# Substitutions in a minibinder against a bacterial response regulatory domain-containing protein

The target was a bacterial response regulatory domain-containing protein.

Target sequence: MAGRKILVIDDSKVIRVRVREMLPPGNFEVLEAKDGKEGLEFVQKEHPNLIMLDFLLPKLSGWDVFQRIQADETLRRIPLVLMSGRKEEVTEKISEPFQYFEFIEKPFEKNQLISAIKLAFQKANLPRPPLSTPGTPAPTSAPAPQVSHAGDATDIAAIKAQMDTMQAELDALKKQVLQLKRFIQGKLK

Starting binder sequence: SIYDILRAILRYEFIQRIRVLYELLQILIEFAREMRGVDHEEYRRMFRRILRRMRRIIRAARRFRRRNFPPDRELERIFDFMEREVERLLRR

Predicted complex (target, then binder):
């Protein structure tokens, strides 16, 4: 079972270490990139579950990396947090409100990082216009407040187990649909 | 808390699975349109089997959302649509 990959693209080792320290061990595999070129290579090769992207990067700027990600229908759906020491550097390029990604200003505390990651996952599911063709409606939802409850650790394990069962059922259903497609094509066309 | 992050991740992943389910239903709707007026027993048998499985998955997904995630008006509309379409296709 592949773990959840978090890619941190920041030329500051201090920031990369701090992000690793703020995230729970055992639930995440942290991939680190020290510049924009390496970062984009990891995005394309590893398909991370979350991207943390510094806006100012050597070699390929964070803005350039961001634009490359947003230009790809698959990559732009990856939850993303932009990081900057100055919010104005981001707002000069991207108008608020930030609809499909989250922003965090450096330096940040653990609670700020947790909140930004949570919101990034929520925003990544929002419906958005297709890049080149009109899309069909997709099952998406607006961000909703989520409330923590007692027993969260037990609840998470149970949710994960049920999700794995659902994935197996979806895989079986996909096979049946493909079999039917081949049947239609072979017998009736 | 860390559990807030984990729940947000799991909700995101759940919605991606619903997107797959919705896309598969769209394919089945297209098959029904293409096969309109065609009387082929093996096709009908396969099609109905797939629809009954999809109905079970949709219903299970809907209960799972209610137990584990906050109400979501748009997602409920999507579930309503999928259930109506599966029932409509099964009545044929």
């Amino acid at each position: 079972m592949a773990g959840r990959k978090i890619l941190v693209i920041d030329d500051s080792k201090v920031i990369r270490v701090r992000v690793r320290e703020m995230l729970p061990p055992g639930n995440f595999e942290v991939l680190e990139a020290k510049d924009g070129k390496e970062g984009l290579e990891f995005v394309q090769k590893e398909h991370p579950n979350l991207i943390m992207l510094d806006f100012l990067l050597p070699k390929l700027s964070g803005w350039d990396v961001f634009q490359r990600i947003q230009a790809d229908e698959t990559l732009r759906r990856i939850p993303l947090v932009l990081m900057s020491g100055r919010k104005e550097e981001v707002t000069e390029k991207i108008s608020e409100p930030f609809q499909y990604f989250e922003f965090i200003e450096k330096p940040f505390e653990k609670n700020q990082l947790i909140s930004a990651i949570k919101l990034a996952f929520q925003k990544a599911n929002l419906p958005r216009p297709p890049l080149s063709t009109p899309g069909t409606p997709a099952p998406t939802s607006a961000p909703a407040p989520q409330v923590s409850h007692a027993g969260d650790a037990t609840d998470i394990a149970a949710i994960k187990a049920q999700m794995d069962t659902m994935q197996a059922e979806l895989d079986a259903l996909k096979k049946q649909v493909l079999q039917l497609k081949r049947f239609i094509q072979g017998k009736l066309k | 808390s860390i559990y807030d992050i984990l729940r947000a991740i799991l909700r995101y992943e759940f919605i991606q699975r619903i997107r797959v389910l919705y896309e598969l239903l769209q394919i089945l709707i297209e098959f029904a349109r293409e096969m309109r007026g065609v009387d082929h027993e093996e096709y009908r048998r396969m099609f109905r089997r797939i629809l009954r499985r999809m109905r079970r998955i949709i219903r299970a997904a809907r209960r799972f959302r209610r137990r584990n995630f906050p109400p979501d008006r748009e997602l409920e509309r999507i579930f309503d649509f999928m259930e109506r379409e599966v029932e409509r296709l099964l009545r044929r």

All structures and outcomes here were computed from a structural model, and none was verified by measurement.

## 1. Phe14→Met, Glu34→Ala, Ile78→Thr

Together, these substitutions left predicted binding about the same. In binder helix 1, Met14 kept target Met163 but lost Met166, which binder Ala61 picked up, perhaps compensating. Glu34 had only grazed the target, and Thr78 in helix 3 still met target Pro139. The starting sequence remained the working design.

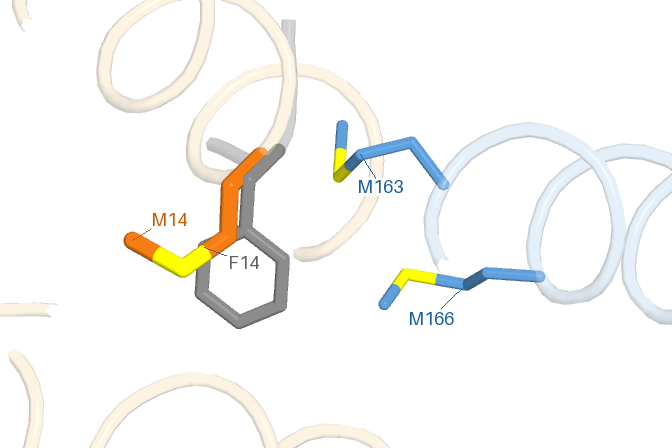
Phe14→Met beside target Met163 and Met166, with the old side chain gray, the new one orange and target residues blue. Throughout, dashed lines are the polar contacts of just the one model drawn; only those that persist from model to model count as bonds in the text.

## 2. Ile50→Ala

Predicted binding hardly moved, and the mutant was set aside. Ile50 in binder helix 2 had rested against target Gln176, Val177 and Leu180, whereas alanine only skimmed the surface. New packing between binder Leu28 and target Val177 may have offset the loss.

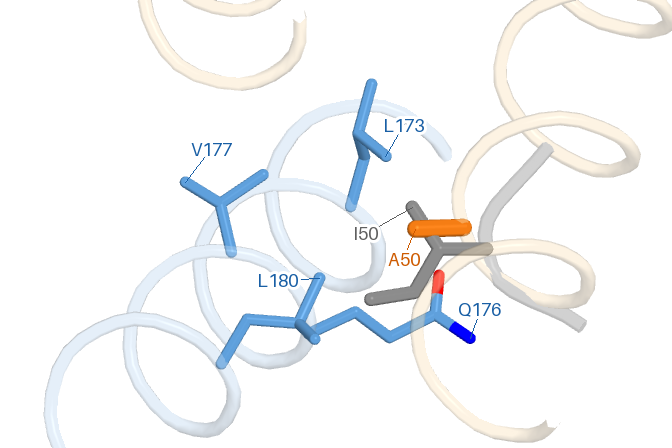
Ile50→Ala with target Leu173, Gln176, Val177 and Leu180.

## 3. Phe31→Leu

This substitution made little difference to predicted binding and was not kept. The smaller helix 1 side chain lost target Val177 but still reached Leu180, Lys181 and Ile184, suggesting that this patch did not require an aromatic ring.

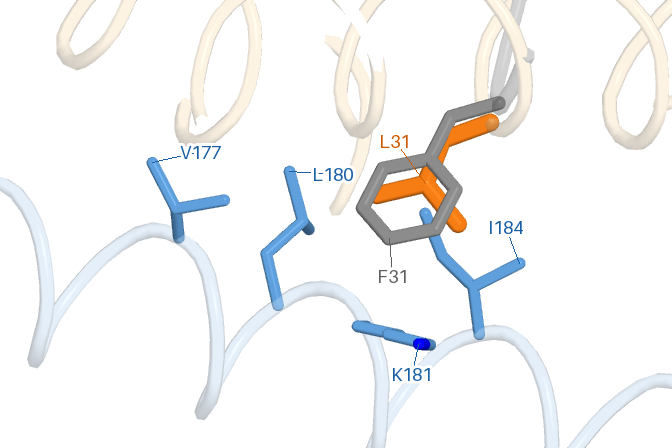
Phe31→Leu with target Val177, Leu180, Lys181 and Ile184.

## 4. Arg19→Lys

Predicted binding was essentially unchanged, so arginine stayed. In binder helix 1, Arg19 had touched target Pro139 while lying near the like-charged target Arg77. Lysine made no lasting contact, and the binder shifted position. Reduced repulsion may have balanced the lost packing.

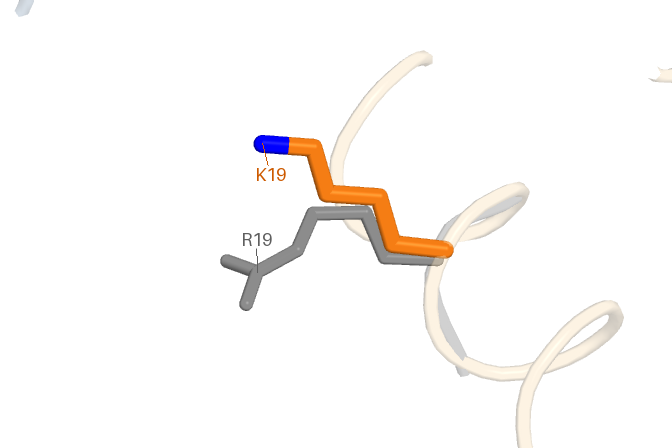
Arg19→Lys, with the old binder laid onto the new pose and no target residue near enough to draw.

## 5. Ser1→Gly

Predicted binding was stronger, and this mutant became the working design. At the binder's N terminus, serine and glycine alike only brushed target Ile114. Some packing disappeared elsewhere, including binder Ile9 against target Arg4, so the contacts did not explain the gain.

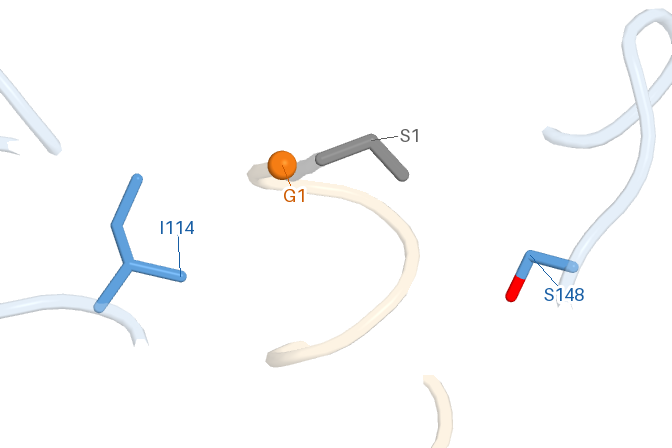
Ser1→Gly with target Ile114 and Ser148.

## 6. Leu24→Phe

The mutant roughly matched the working design in predicted binding and was dropped. Leucine in binder helix 1 had lain against target Leu173, Lys174 and Val177. The ring lost Val177 and found no new partner for its extra bulk.

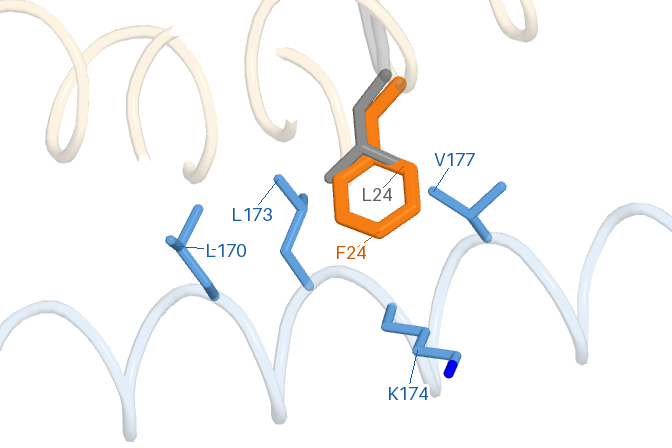
Leu24→Phe with target Leu170, Leu173, Lys174 and Val177.

## 7. His40→Gln, Met46→Phe, Asn68→Leu

This combination weakened predicted binding and was discarded. In the binder's loop, Gln40 traded target Phe183 for Lys187. In helix 2, Phe46 kept target Gln179 and Leu180 but also lost Phe183, while Leu68 stayed against target Ile159. Poorer packing around Phe183 was a plausible cause, although no substitution was tested alone.

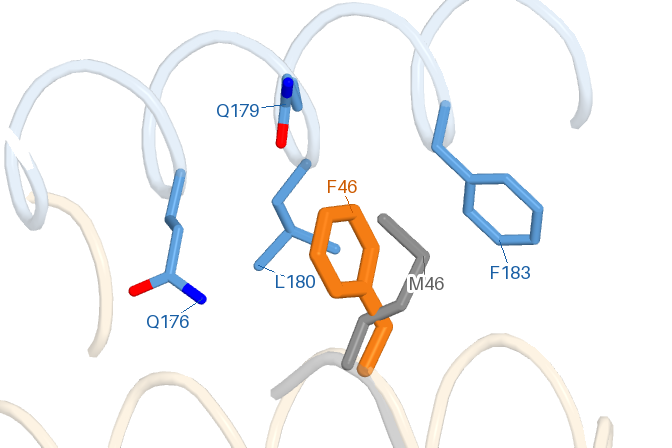
Met46→Phe with target Gln176, Gln179, Leu180 and Phe183.

## 8. Glu13→Gln, Arg17→Ser, His40→Ile

No clear change in predicted binding followed, and the working design stood. Binder Gln13 gave up the salt bridge to target Arg4. Serine lost the packing of binder Arg17 along target Met163, Met166, Gln167 and Leu170, and its hydrogen bond to Gln167. Gains elsewhere may have compensated: binder Ile40 added target Lys187 to Phe183, and binder Ile2 and Ile5 reached target Phe28.

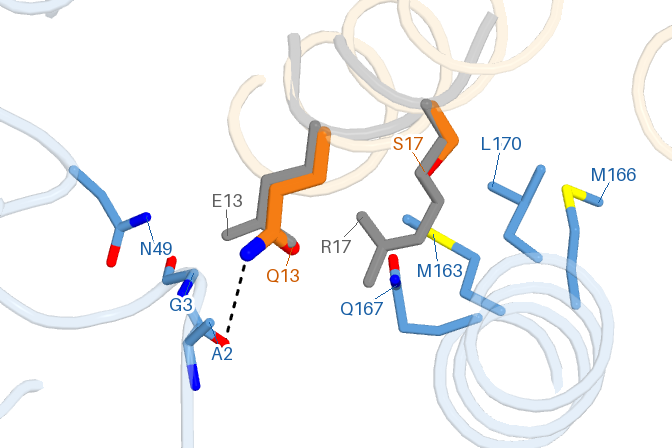
Arg17→Ser and Glu13→Gln with target Ala2, Gly3, Asn49, Met163, Met166, Gln167 and Leu170.

## 9. Ile2→Pro, Phe47→Leu, Phe64→Met

These substitutions strengthened predicted binding, and all were carried forward. Binder position 2 moved from target Pro24 to His149. In helix 2, Leu47 kept target Leu180, while Met64 held target Gln162 and Met163 but lost Ile159 and Met166.

Binder Tyr3 gained a hydrogen bond to target Asn125, and binder Ile5 settled against target Ile6 and Phe28. Proline restricts the backbone and may have helped reseat the N terminus, but its effect could not be separated from the others.

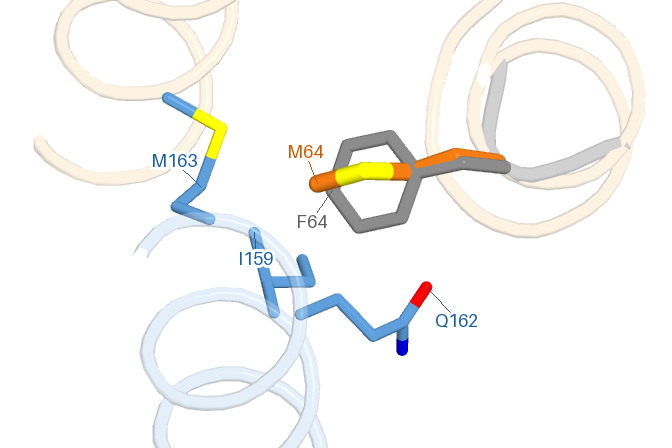
Phe64→Met with target Ile159, Gln162 and Met163, the old binder laid onto the new pose.

## 10. Ile50→Ala

On the new working design, this substitution again left predicted binding level and was not adopted. Alanine kept target Gln176 but lost Val177 and Leu180. Binder Ile27 now reached Val177, again suggesting that neighbors could cover for a smaller side chain.

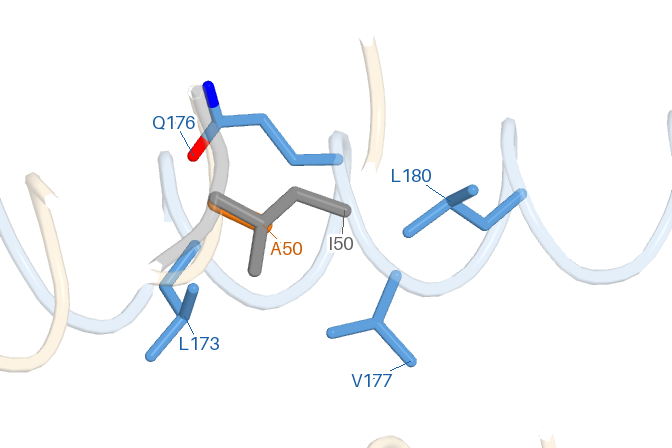
Ile50→Ala beside target Leu173, Gln176, Val177 and Leu180.

## 11. Arg7→His, His40→Trp, Leu47→Tyr

Predicted binding held steady, and none of these was retained. His7 in binder helix 1 lost arginine's salt bridges to target Asp152 and Asp155. Binder Trp40 kept target Lys187 and exchanged Phe183 for Leu188, while binder Tyr47 still met target Leu180. Either the salt bridges contributed little or the larger rings made up for them.

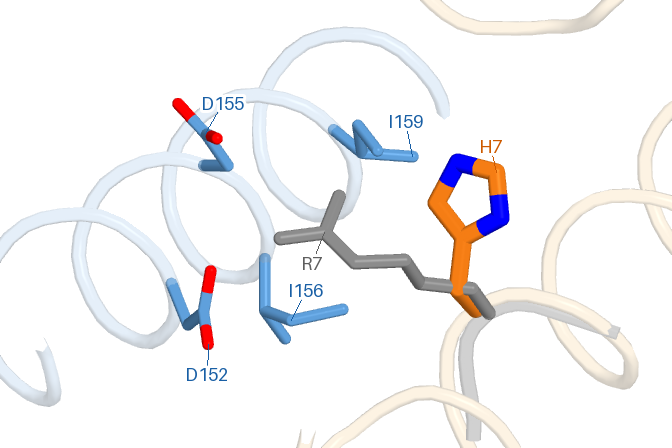
Arg7→His with target Asp152, Asp155, Ile156 and Ile159.

## 12. Glu13→Met, Phe14→Val, Arg53→Met

Weaker predicted binding ruled this mutant out. Binder Glu13, by now paired with target Lys118, lost that salt bridge on becoming methionine. Met53 in helix 2 lost arginine's salt bridge to target Glu169 and hydrogen bond to Gln176, and binder Val14 no longer reached target Met166. Both methionines made new packing contacts, which apparently could not repay the combined losses.

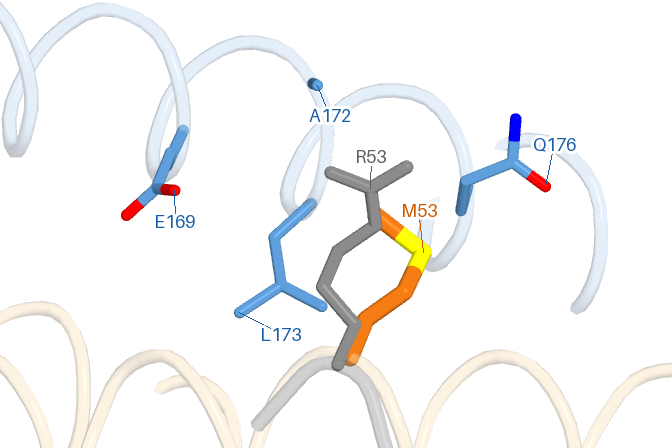
Arg53→Met with target Glu169, Ala172, Leu173 and Gln176.

## 13. Leu10→Tyr

Tyrosine made predicted binding stronger and entered the working design. Leucine in binder helix 1 had touched target Ile156 and Ile159. Tyrosine gave up Ile156, kept Ile159 and reached Lys118 and Lys160. Its longer, flat side chain probably suited the hydrocarbon stems of these lysines, linking separate target helices.

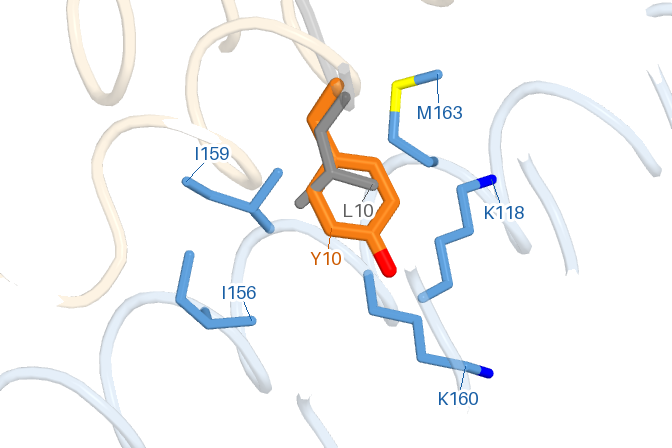
Leu10→Tyr with target Lys118, Ile156, Ile159, Lys160 and Met163.

## 14. Tyr10→Gln, Glu13→Tyr, Arg53→His

Predicted binding was far weaker, and the mutant was rejected. Binder Gln10 hydrogen-bonded to the backbone of target Ile156 but lost Lys118 and Lys160. Binder Tyr13 leaned on target Ile114 in place of the Lys118 salt bridge. Binder His53 hydrogen-bonded to target Glu169 and Gln176 without arginine's charge pairing. Binder Tyr12 also lost its hydrogen bond to target Lys110.

The same salt bridges had vanished in mutant 12, so losing the ring at position 10 may have deepened the drop, though the replacements at 13 and 53 also differed.

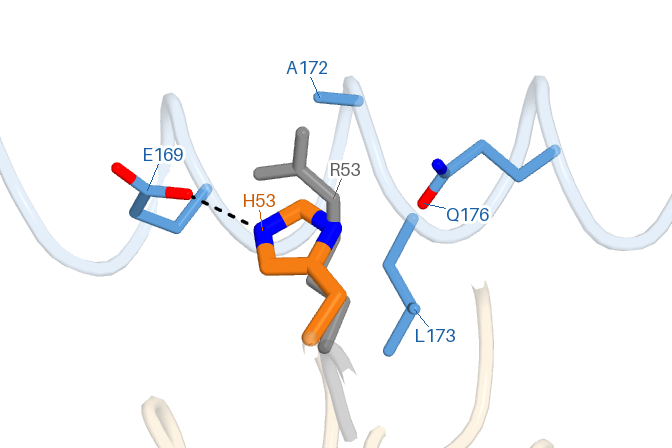
Arg53→His with target Glu169, Ala172, Leu173 and Gln176.

## 15. Ile5→Ala, Ala8→Ile, Leu21→Val

These helix 1 substitutions gave weaker predicted binding and were not kept. Binder Ile5 had nestled among target Arg4, Ile6, Phe28, Asn49 and Phe121, and alanine lost them all. Binder Val21 scarcely reached leucine's former partner, target Leu170. Binder position 8 moved from target Phe28 to Lys118 and Phe121. Lost hydrophobic packing was a likely cause, though no single substitution could be blamed.

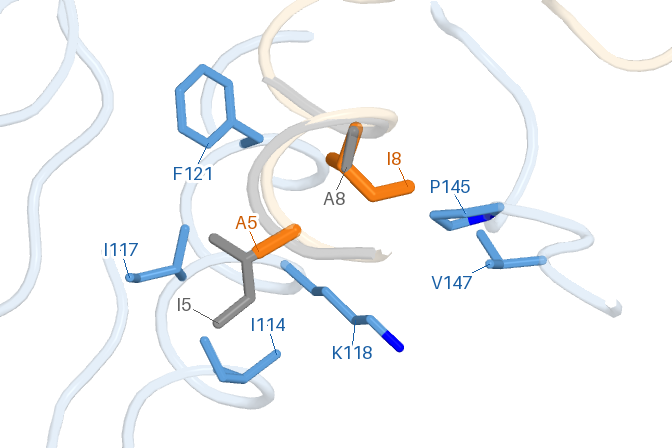
Ile5→Ala and Ala8→Ile with target Ile114, Ile117, Lys118 and Phe121, the old binder laid onto the new pose.

## The final design and what the target wants

The best design was mutant 13, carrying Ser1→Gly, Ile2→Pro, Leu10→Tyr, Phe47→Leu and Phe64→Met. Its predicted binding was far stronger than the starting binder's, and its interface was modelled with confidence.

Final binder sequence: GPYDILRAIYRYEFIQRIRVLYELLQILIEFAREMRGVDHEEYRRMLRRILRRMRRIIRAARRMRRRNFPPDRELERIFDFMEREVERLLRR

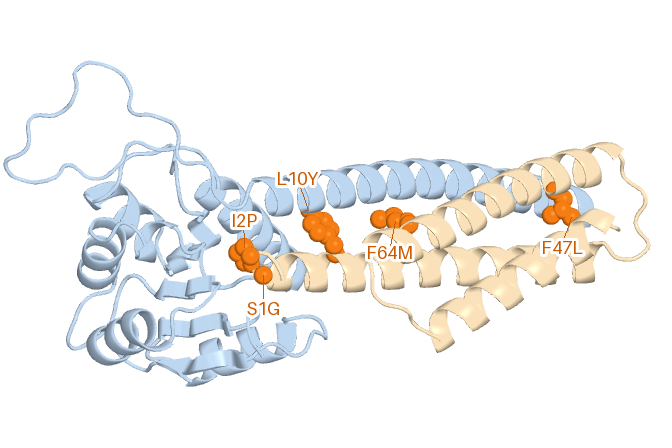
The final complex, with the target pale blue, the binder pale orange and side chains that differ from the start as orange spheres.

Near the binder's N terminus, the predictions favor Gly1 and a tyrosine at position 10 spanning target Lys118, Ile159 and Lys160, each supported by a single substitution. Pro2, Leu47 and Met64 are favored only as a group. Combined mutants also point to a sizable hydrophobic residue at binder position 5, against target Phe28 and Phe121. They likewise suggest complementary charges: binder Glu13 for target Lys118, and binder Arg53 for target Glu169.

Along the target helix from Met163 to Ile184, the predictions favor a largely hydrophobic binder face, including Phe14, Leu21, Leu24, Tyr43 and Met46. Smaller side chains were tolerated at 31 and 50, and extra bulk at 24 added nothing. The predictions argue against combinations that remove the salt bridges at 13 and 53, shrink positions 5 and 21, or pull positions 40 and 46 away from target Phe183.